How does a small helical protein hold on to a surface where greasy and aromatic side chains lie among charges, hydroxyls and backbone groups? It must cover the nonpolar parts while replacing the hydrogen bonds that polar groups would otherwise make with water. Our target, an FAD-dependent oxidoreductase from Bacillales (possibly just one domain of it), poses this problem across a patch of helix, strand and loop. Every structure and outcome here is a computational prediction, and none comes from an experiment.

The target: MKLKMNGPLGGGAGYLQNNSPSLLIAGGIGITPFRSIITQLKTEEIGQNNLHLLYLDSNKAFIFKDELDGIAENTSISVTYLDSRDELHQEIDKFTNVYKNGSKYYIAGPKPMVDTISISLTNNNISKQNIKKDAFFGN

The starting binder, 63 residues long: MLTEDDVQYLLYSGDPDAIAIAKRLKRKIRETGDLKEAWDSLSDDEQRRLTEAMERFKRRFFQ

A model of the two together, with the target as the first chain:
Amino acid sequence: MKLKMNGPLGGGAGYLQNNSPSLLIAGGIGITPFRSIITQLKTEEIGQNNLHLLYLDSNKAFIFKDELDGIAENTSISVTYLDSRDELHQEIDKFTNVYKNGSKYYIAGPKPMVDTISISLTNNNISKQNIKKDAFFGN
Amino acid sequence: MLTEDDVQYLLYSGDPDAIAIAKRLKRKIRETGDLKEAWDSLSDDEQRRLTEAMERFKRRFFQ
Repeated sequence: MKLKMNGPLGGGAGYLQNNSPSLLIAGGIGITPFRSIITQLKTEEIGQNNLHLLYLDSNKAFIFKDELDGIAENTSISVTYLDSRDELHQEIDKFTNVYKNGSKYYIAGPKPMVDTISISLTNNNISKQNIKKDAFFGN
Repeated sequence: MLTEDDVQYLLYSGDPDAIAIAKRLKRKIRETGDLKEAWDSLSDDEQRRLTEAMERFKRRFFQ
């Protein structure tokens, strides 16, 4: 049995080089690739990005919280910690209301979560070309 | 006075000055548990800058 991280996020910081807003949506161990990208942006001193992370953890463990808070402290990057799917969908709705198809949307997490969020984005009229997925299969 | 939803919208706004003040306000809301107390702890200038930033944000995105 194995977990894989497949999809368009394999390019690292390259997909984050424009100044357009980006929403990163993480569930479970799906935080790991986003933590890596955010750390790389800070380390490379890449210019200010309109980058926003929604981190869902229904167990409230929020691994990496102290590190993510430290990175966000002196940047325009926002990190929002959520412990319910209802709160997550409320924040997604707020963000899509503002930026619509002017933003990229990146989802990393268990496949059922990625699928549910992808449907929600499509129902908010977000084009599939602006939705990037990194789904993993649990057992 | 701004609501907690207004504060979150400003965090998404891409306006660095508004974001910095909004992050301080959000932290104070967590620490005090009371939006009005947190808001009142900001200087008059910070309150004005956030109010004006929210007005610009609403005009740009919700008008």

All changes are made in the binder. Each design is built on the template, the best design so far, and compared with it.

Problem: Binder Y12 lies against target H52 and F95 and hydrogen-bonds to E91 and Y99. K23 bonds to the target backbone at A72, T75 and I77, and F62 rests on target V98. What does Y12W/K23E/F62H do?

Solution: Predicted affinity falls sharply, and no reliable pose emerges. Glutamate cannot donate hydrogen bonds as lysine does, which makes K23E a suspect, but the changes arrive together.

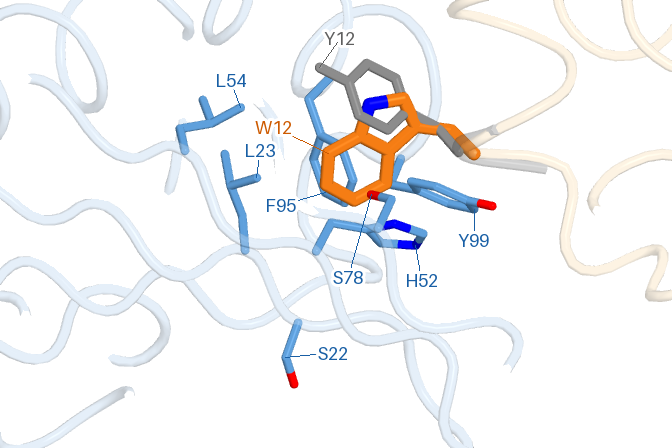
Y12W laid onto the earlier pose near target H52, F95 and Y99, with the old side chain gray, the new one orange and target residues blue. Each close-up shows one of several predicted models, with close polar atoms joined by dashes; the text counts only contacts that most of the models share.

Problem: What about Y12W alone, replacing the tyrosine that touches target H52, E91, F95 and Y99?

Solution: It is predicted to bind better and becomes the template. Tryptophan gives up the E91 bond, keeps the other partners and reaches target K94, probably because its broader ring covers more surface. Elsewhere, binder R27 gains a salt bridge to target E73, while binder S13 loses its bond to Y99.

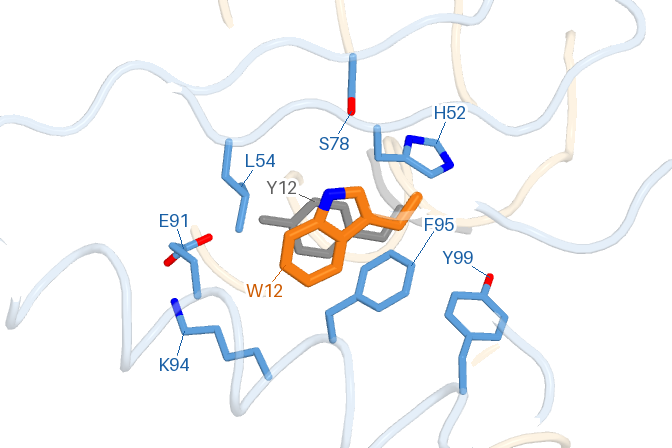
Y12W among target H52, E91, K94, F95 and Y99.

Problem: Binder W12, in the first helix, now sits against target H52, K94 and F95. How does W12F compare?

Solution: The predicted effect is strongly negative. Phenylalanine keeps H52 and F95 and finds L54, but loses K94. Even with new contacts from neighboring binder residues, the smaller ring seems a poorer fit.

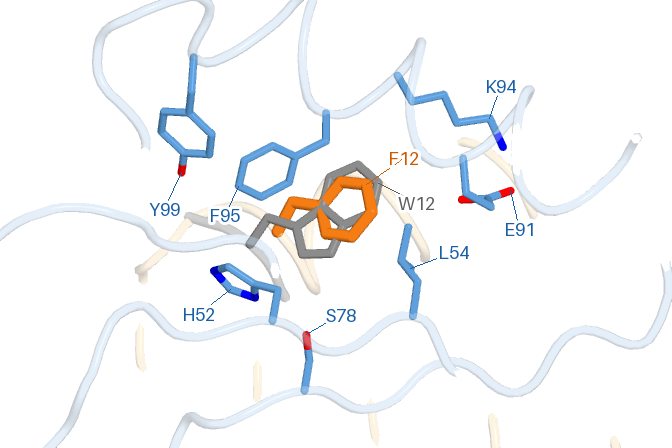
W12F beside target H52, L54, K94 and F95.

Problem: Binder L11 grazes target H52 and S78. In the fourth helix, F57 rests on target V98, and F61 on V98 and Y99. What follows from L11V/F57Y/F61H?

Solution: Predicted affinity rises, and all three changes enter the template. Y57 lies against target Y99 and hydrogen-bonds to it, H61 keeps V98, and V11 stays marginal. Binder W12 switches its backbone hydrogen bond from Y99 to H52, K23 adds contact with target S78, K26 bonds to target T80, and the R27 salt bridge goes. The new tyrosine hydroxyl may help, though no single change can take the credit.

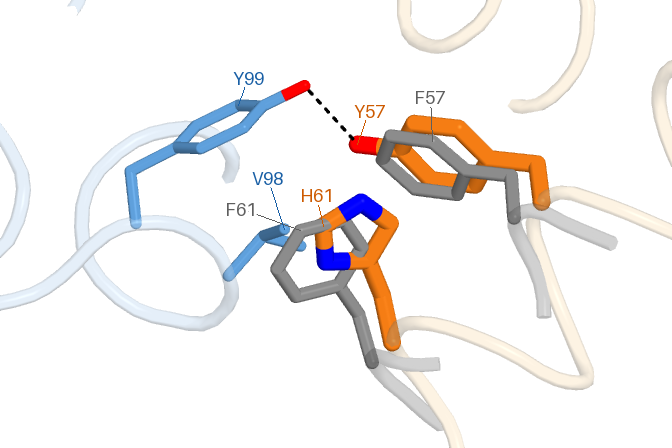
F57Y and F61H next to target V98 and Y99.

Problem: Binder D5 forms a salt bridge with target K94, Y9 covers K94 and V98, and K26 bonds to target T80. Where does D5E/Y9H/K26N lead?

Solution: This design is predicted to bind far worse, with no dependable pose. Each change alters the reach of a contacting side chain, so the cause remains open.

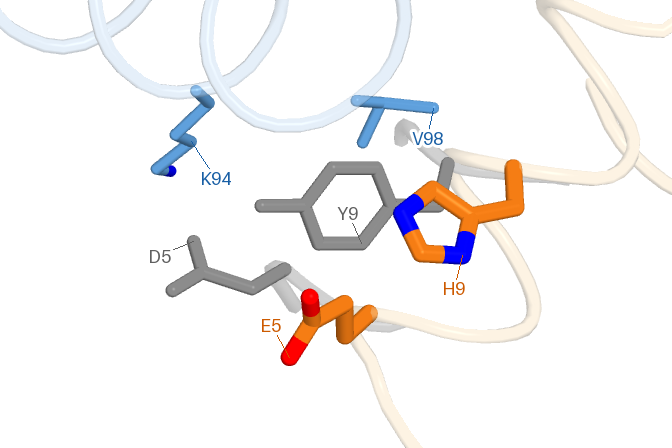
D5E and Y9H near target K94 and V98.

Problem: Binder K26, in the second helix, hydrogen-bonds to T80 on a target strand. What is the effect of K26L?

Solution: It is predicted to destabilize the complex greatly. Leucine finds no lasting partner, and binder Y57 also loses hold of target Y99. The threonine likely calls for a polar group, which leucine lacks.

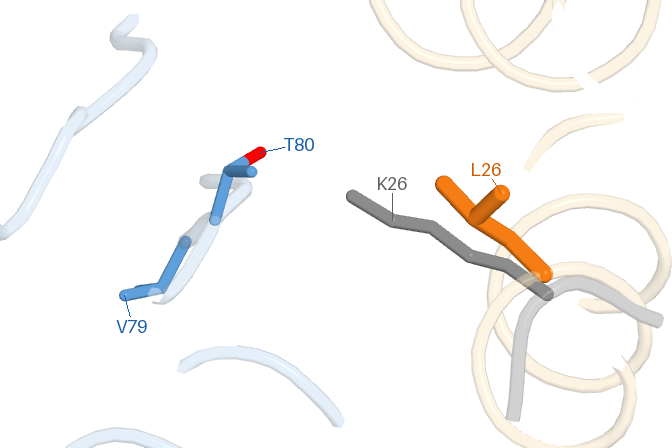
K26L opposite target V79 and T80.

Problem: Binder D5 both leans on target K94 and pairs with its charge. What happens with D5E, one methylene longer?

Solution: Predicted affinity falls steeply. Glutamate only brushes K94, and the salt bridge is gone. The position of the carboxylate apparently matters as well as its charge.

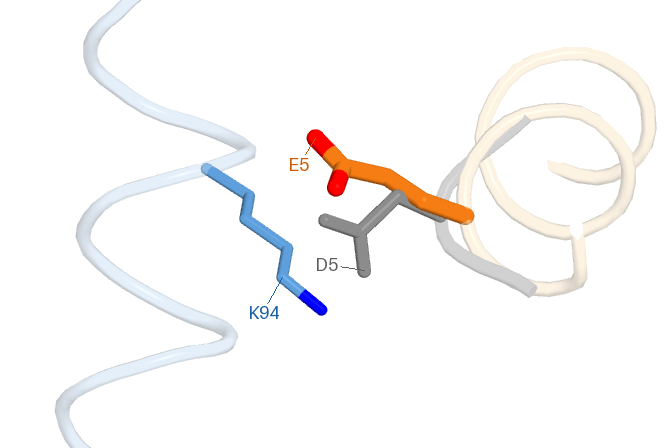
D5E beside target K94.

Problem: Binder Y57 meets target Y99 through both packing and a hydrogen bond. How does Y57A fare?

Solution: The predicted effect is large and negative, and the binder has no trustworthy placement. A methyl group presumably cannot reach Y99, and it has no hydroxyl to offer.

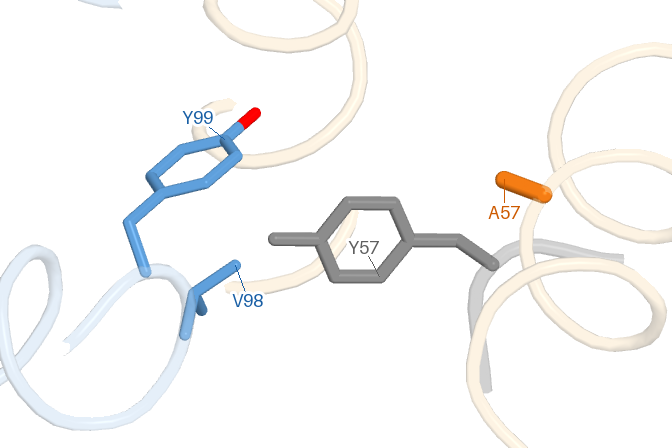
Y57A facing target V98 and Y99.

Problem: What if D5W puts an aromatic ring in place of the aspartate paired with target K94?

Solution: The design is predicted to bind much worse, and its pose is uncertain. Rings can lie against lysine, but this change removes the negative charge and adds bulk where a short side chain seems to fit.

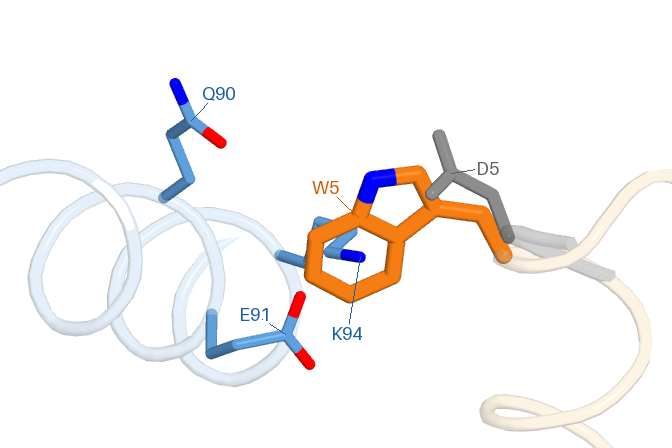
D5W laid onto the earlier pose near target Q90, E91 and K94.

Problem: Binder Q8 skims target T80 and E91, V11 skims H52 and S78, and K23 bonds to the backbone of A72, T75 and I77. What comes of Q8R/V11I/K23R?

Solution: Predicted affinity drops a long way, with no convincing pose. All three side chains grow, so crowding is possible, but we cannot assign blame.

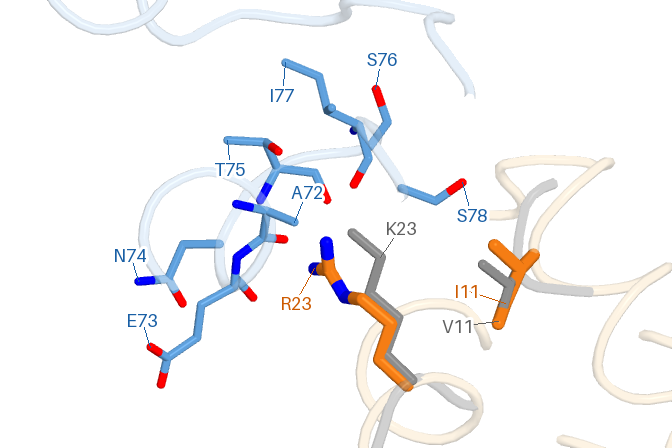
V11I and K23R laid onto the earlier pose, with target A72 through S78.

Problem: Binder W12 is surrounded by target H52, K94 and F95. What does W12R make of these neighbors?

Solution: It is predicted to destabilize the complex severely, leaving no credible pose. Arginine probably covers F95 poorly, and it would bring a positive charge close to K94.

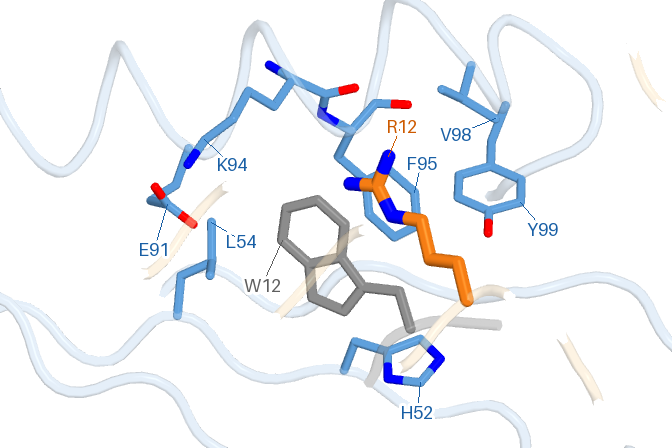
W12R laid onto the earlier pose among target H52, K94 and F95.

Problem: Binder K23 touches target S78 and bonds to the backbone of A72, T75 and I77. How does K23Q behave?

Solution: It is predicted to bind worse. Glutamine makes only glancing contact with that stretch. Shorter and neutral, it is likely less able than lysine's ammonium group to engage a cluster of carbonyl oxygens.

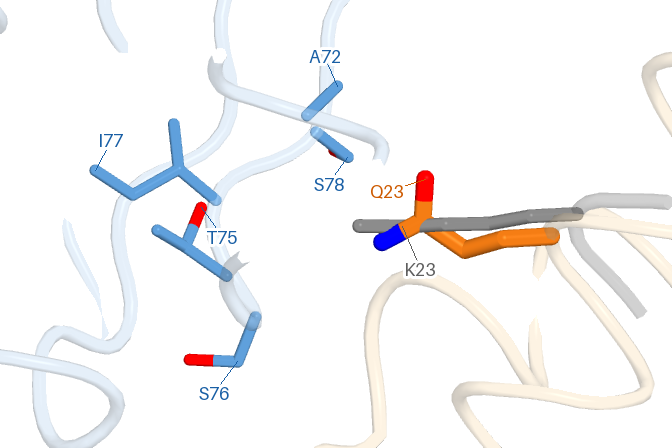
K23Q near target A72, T75, S76, I77 and S78.

Problem: Binder W12 contacts target H52, K94 and F95, Y57 contacts Y99, and H61 contacts V98. What results from W12T/Y57V/H61V?

Solution: The predicted effect is heavily negative, and no pose can be trusted. Replacing these rings with short, branched side chains plausibly leaves gaps, though their separate costs are unknown.

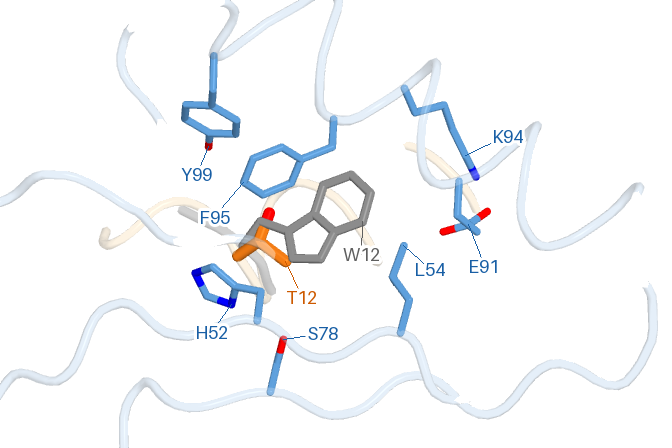
W12T laid onto the earlier pose near target H52, K94 and F95.

Problem: Binder D5 pairs with target K94, W12 sits among H52, K94 and F95, and Y57 bonds to Y99. What does D5T/W12Y/Y57F bring?

Solution: Predicted affinity falls greatly. T5 scarcely reaches K94, Y12 bonds to E91 but no longer lies against K94, and F57 leaves Y99 for V98. Binder I19 and F62 also lose their contacts with target S76 and V98. Any of these losses may contribute.

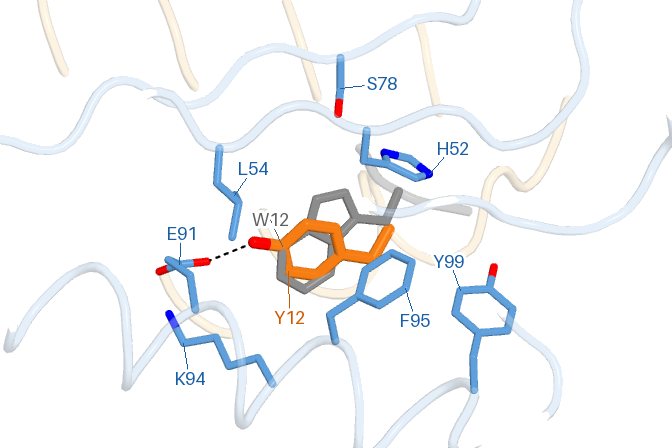
W12Y among target H52, E91, K94, F95 and Y99.

Problem: Return to binder Y57 and its partner, target Y99. What is the effect of Y57L?

Solution: It is predicted to bind far worse. Leucine makes no persistent contact, although binder W12 regains a backbone bond to Y99. Taken with alanine, this suggests that a nonpolar side chain cannot stand in for tyrosine's ring and hydroxyl.

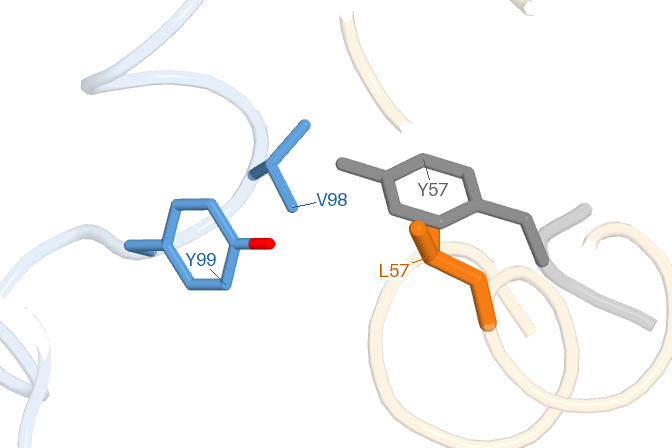
Y57L opposite target V98 and Y99.

Problem: On the present template, binder W12 lies against target H52, K94 and F95, with its backbone bond going to H52. How does W12F do in this setting?

Solution: Again the predicted effect is strongly negative, this time without a reliable pose. Seeing this on different templates strengthens the inference that the site favors the larger ring.

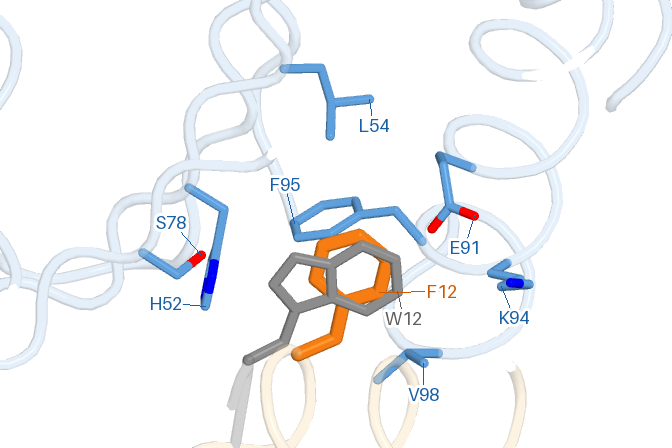
W12F near target H52, L54, K94 and F95.

Problem: Binder G14, in the loop after the first helix, has no regular contact with the target. What does G14L do?

Solution: It is predicted to stabilize the complex and joins the template. Leucine settles against G47 and N50 in a target loop, and binder Y9 gains a hydrogen bond to the backbone of target K94. The side chain probably extends the interface over surface that glycine leaves bare.

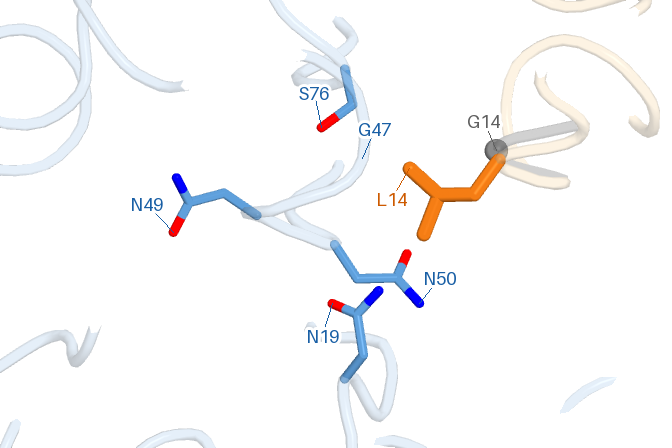
G14L beside target G47, N49 and N50.

Problem: Binder F62, near the end of the chain, rests on target V98. What follows from F62E?

Solution: Predicted affinity falls markedly, and the pose is unresolved. A carboxylate is costly to strip of water, and valine likely offers nothing in return.

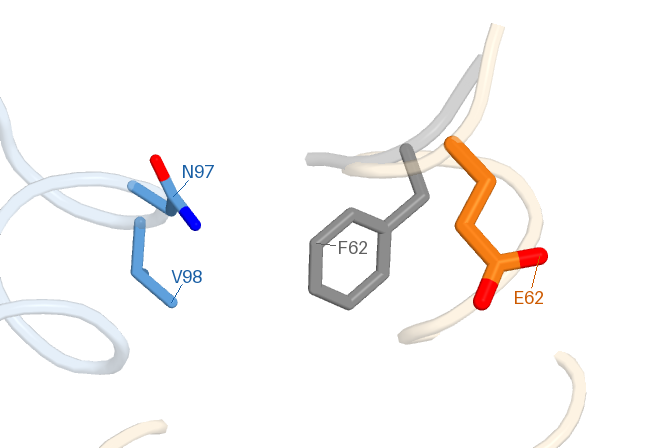
F62E near target N97 and V98.

Problem: Binder K23 bonds to the target backbone at A72, T75 and I77 and touches S78. What about K23R alone?

Solution: It is predicted to bind much worse. Yet arginine keeps those bonds and adds one to S76, leaning on S76 instead of S78. Binder I19 loses S76, and L14 trades target G47 for H52. The bulkier group may displace its neighbors, but the contacts do not clearly explain so large a fall.

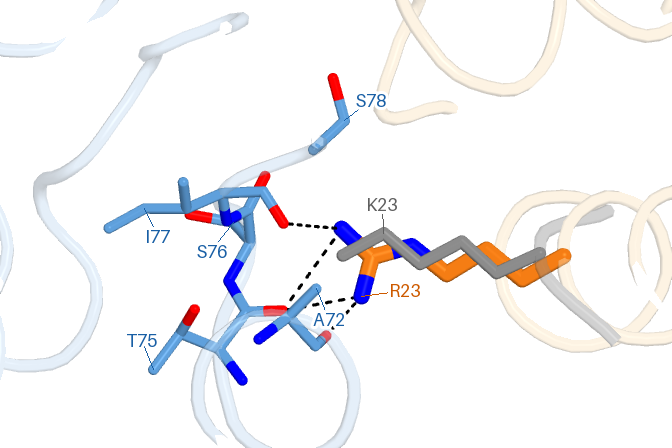
K23R against target A72, T75, S76, I77 and S78.

The best design overall carries L11V/Y12W/G14L/F57Y/F61H. It is predicted to bind far better than the starting binder, and its interface is modelled with confidence.

Its sequence: MLTEDDVQYLVWSLDPDAIAIAKRLKRKIRETGDLKEAWDSLSDDEQRRLTEAMERYKRRHFQ

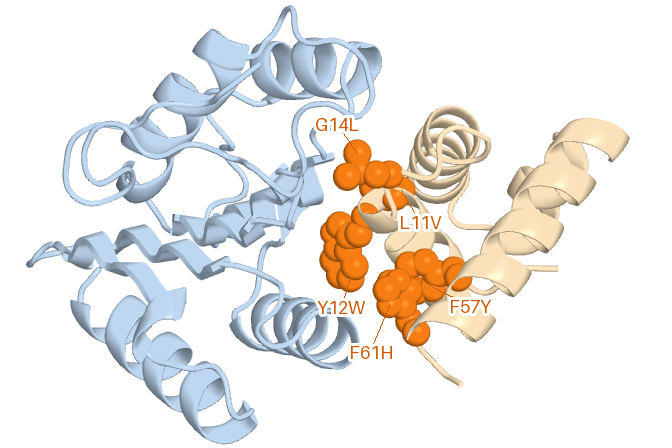
The final complex, with the target pale blue, the binder pale orange and side chains that differ from the start as orange spheres.

So what does this target want? The predictions favor a broad ring at binder position 12, with tryptophan spanning target H52, K94 and F95. They favor a short acid, D5, paired with target K94, and Y57 meeting target Y99 with both ring and hydroxyl. Binder Y9, H61 and F62 cover target V98, while L14 adds nonpolar contact with the loop at G47 and N50. In the second helix, I19 rests on target S76, K23 engages the backbone of A72, T75 and I77, and K26 bonds to T80.

The predictions argue against a smaller ring or arginine at binder position 12, aliphatic residues at 57, leucine at 26, glutamine at 23 and an acid at 62. Even changes that keep the charge, D5E and K23R, are predicted to cost a great deal, so length and shape appear to matter alongside chemical class.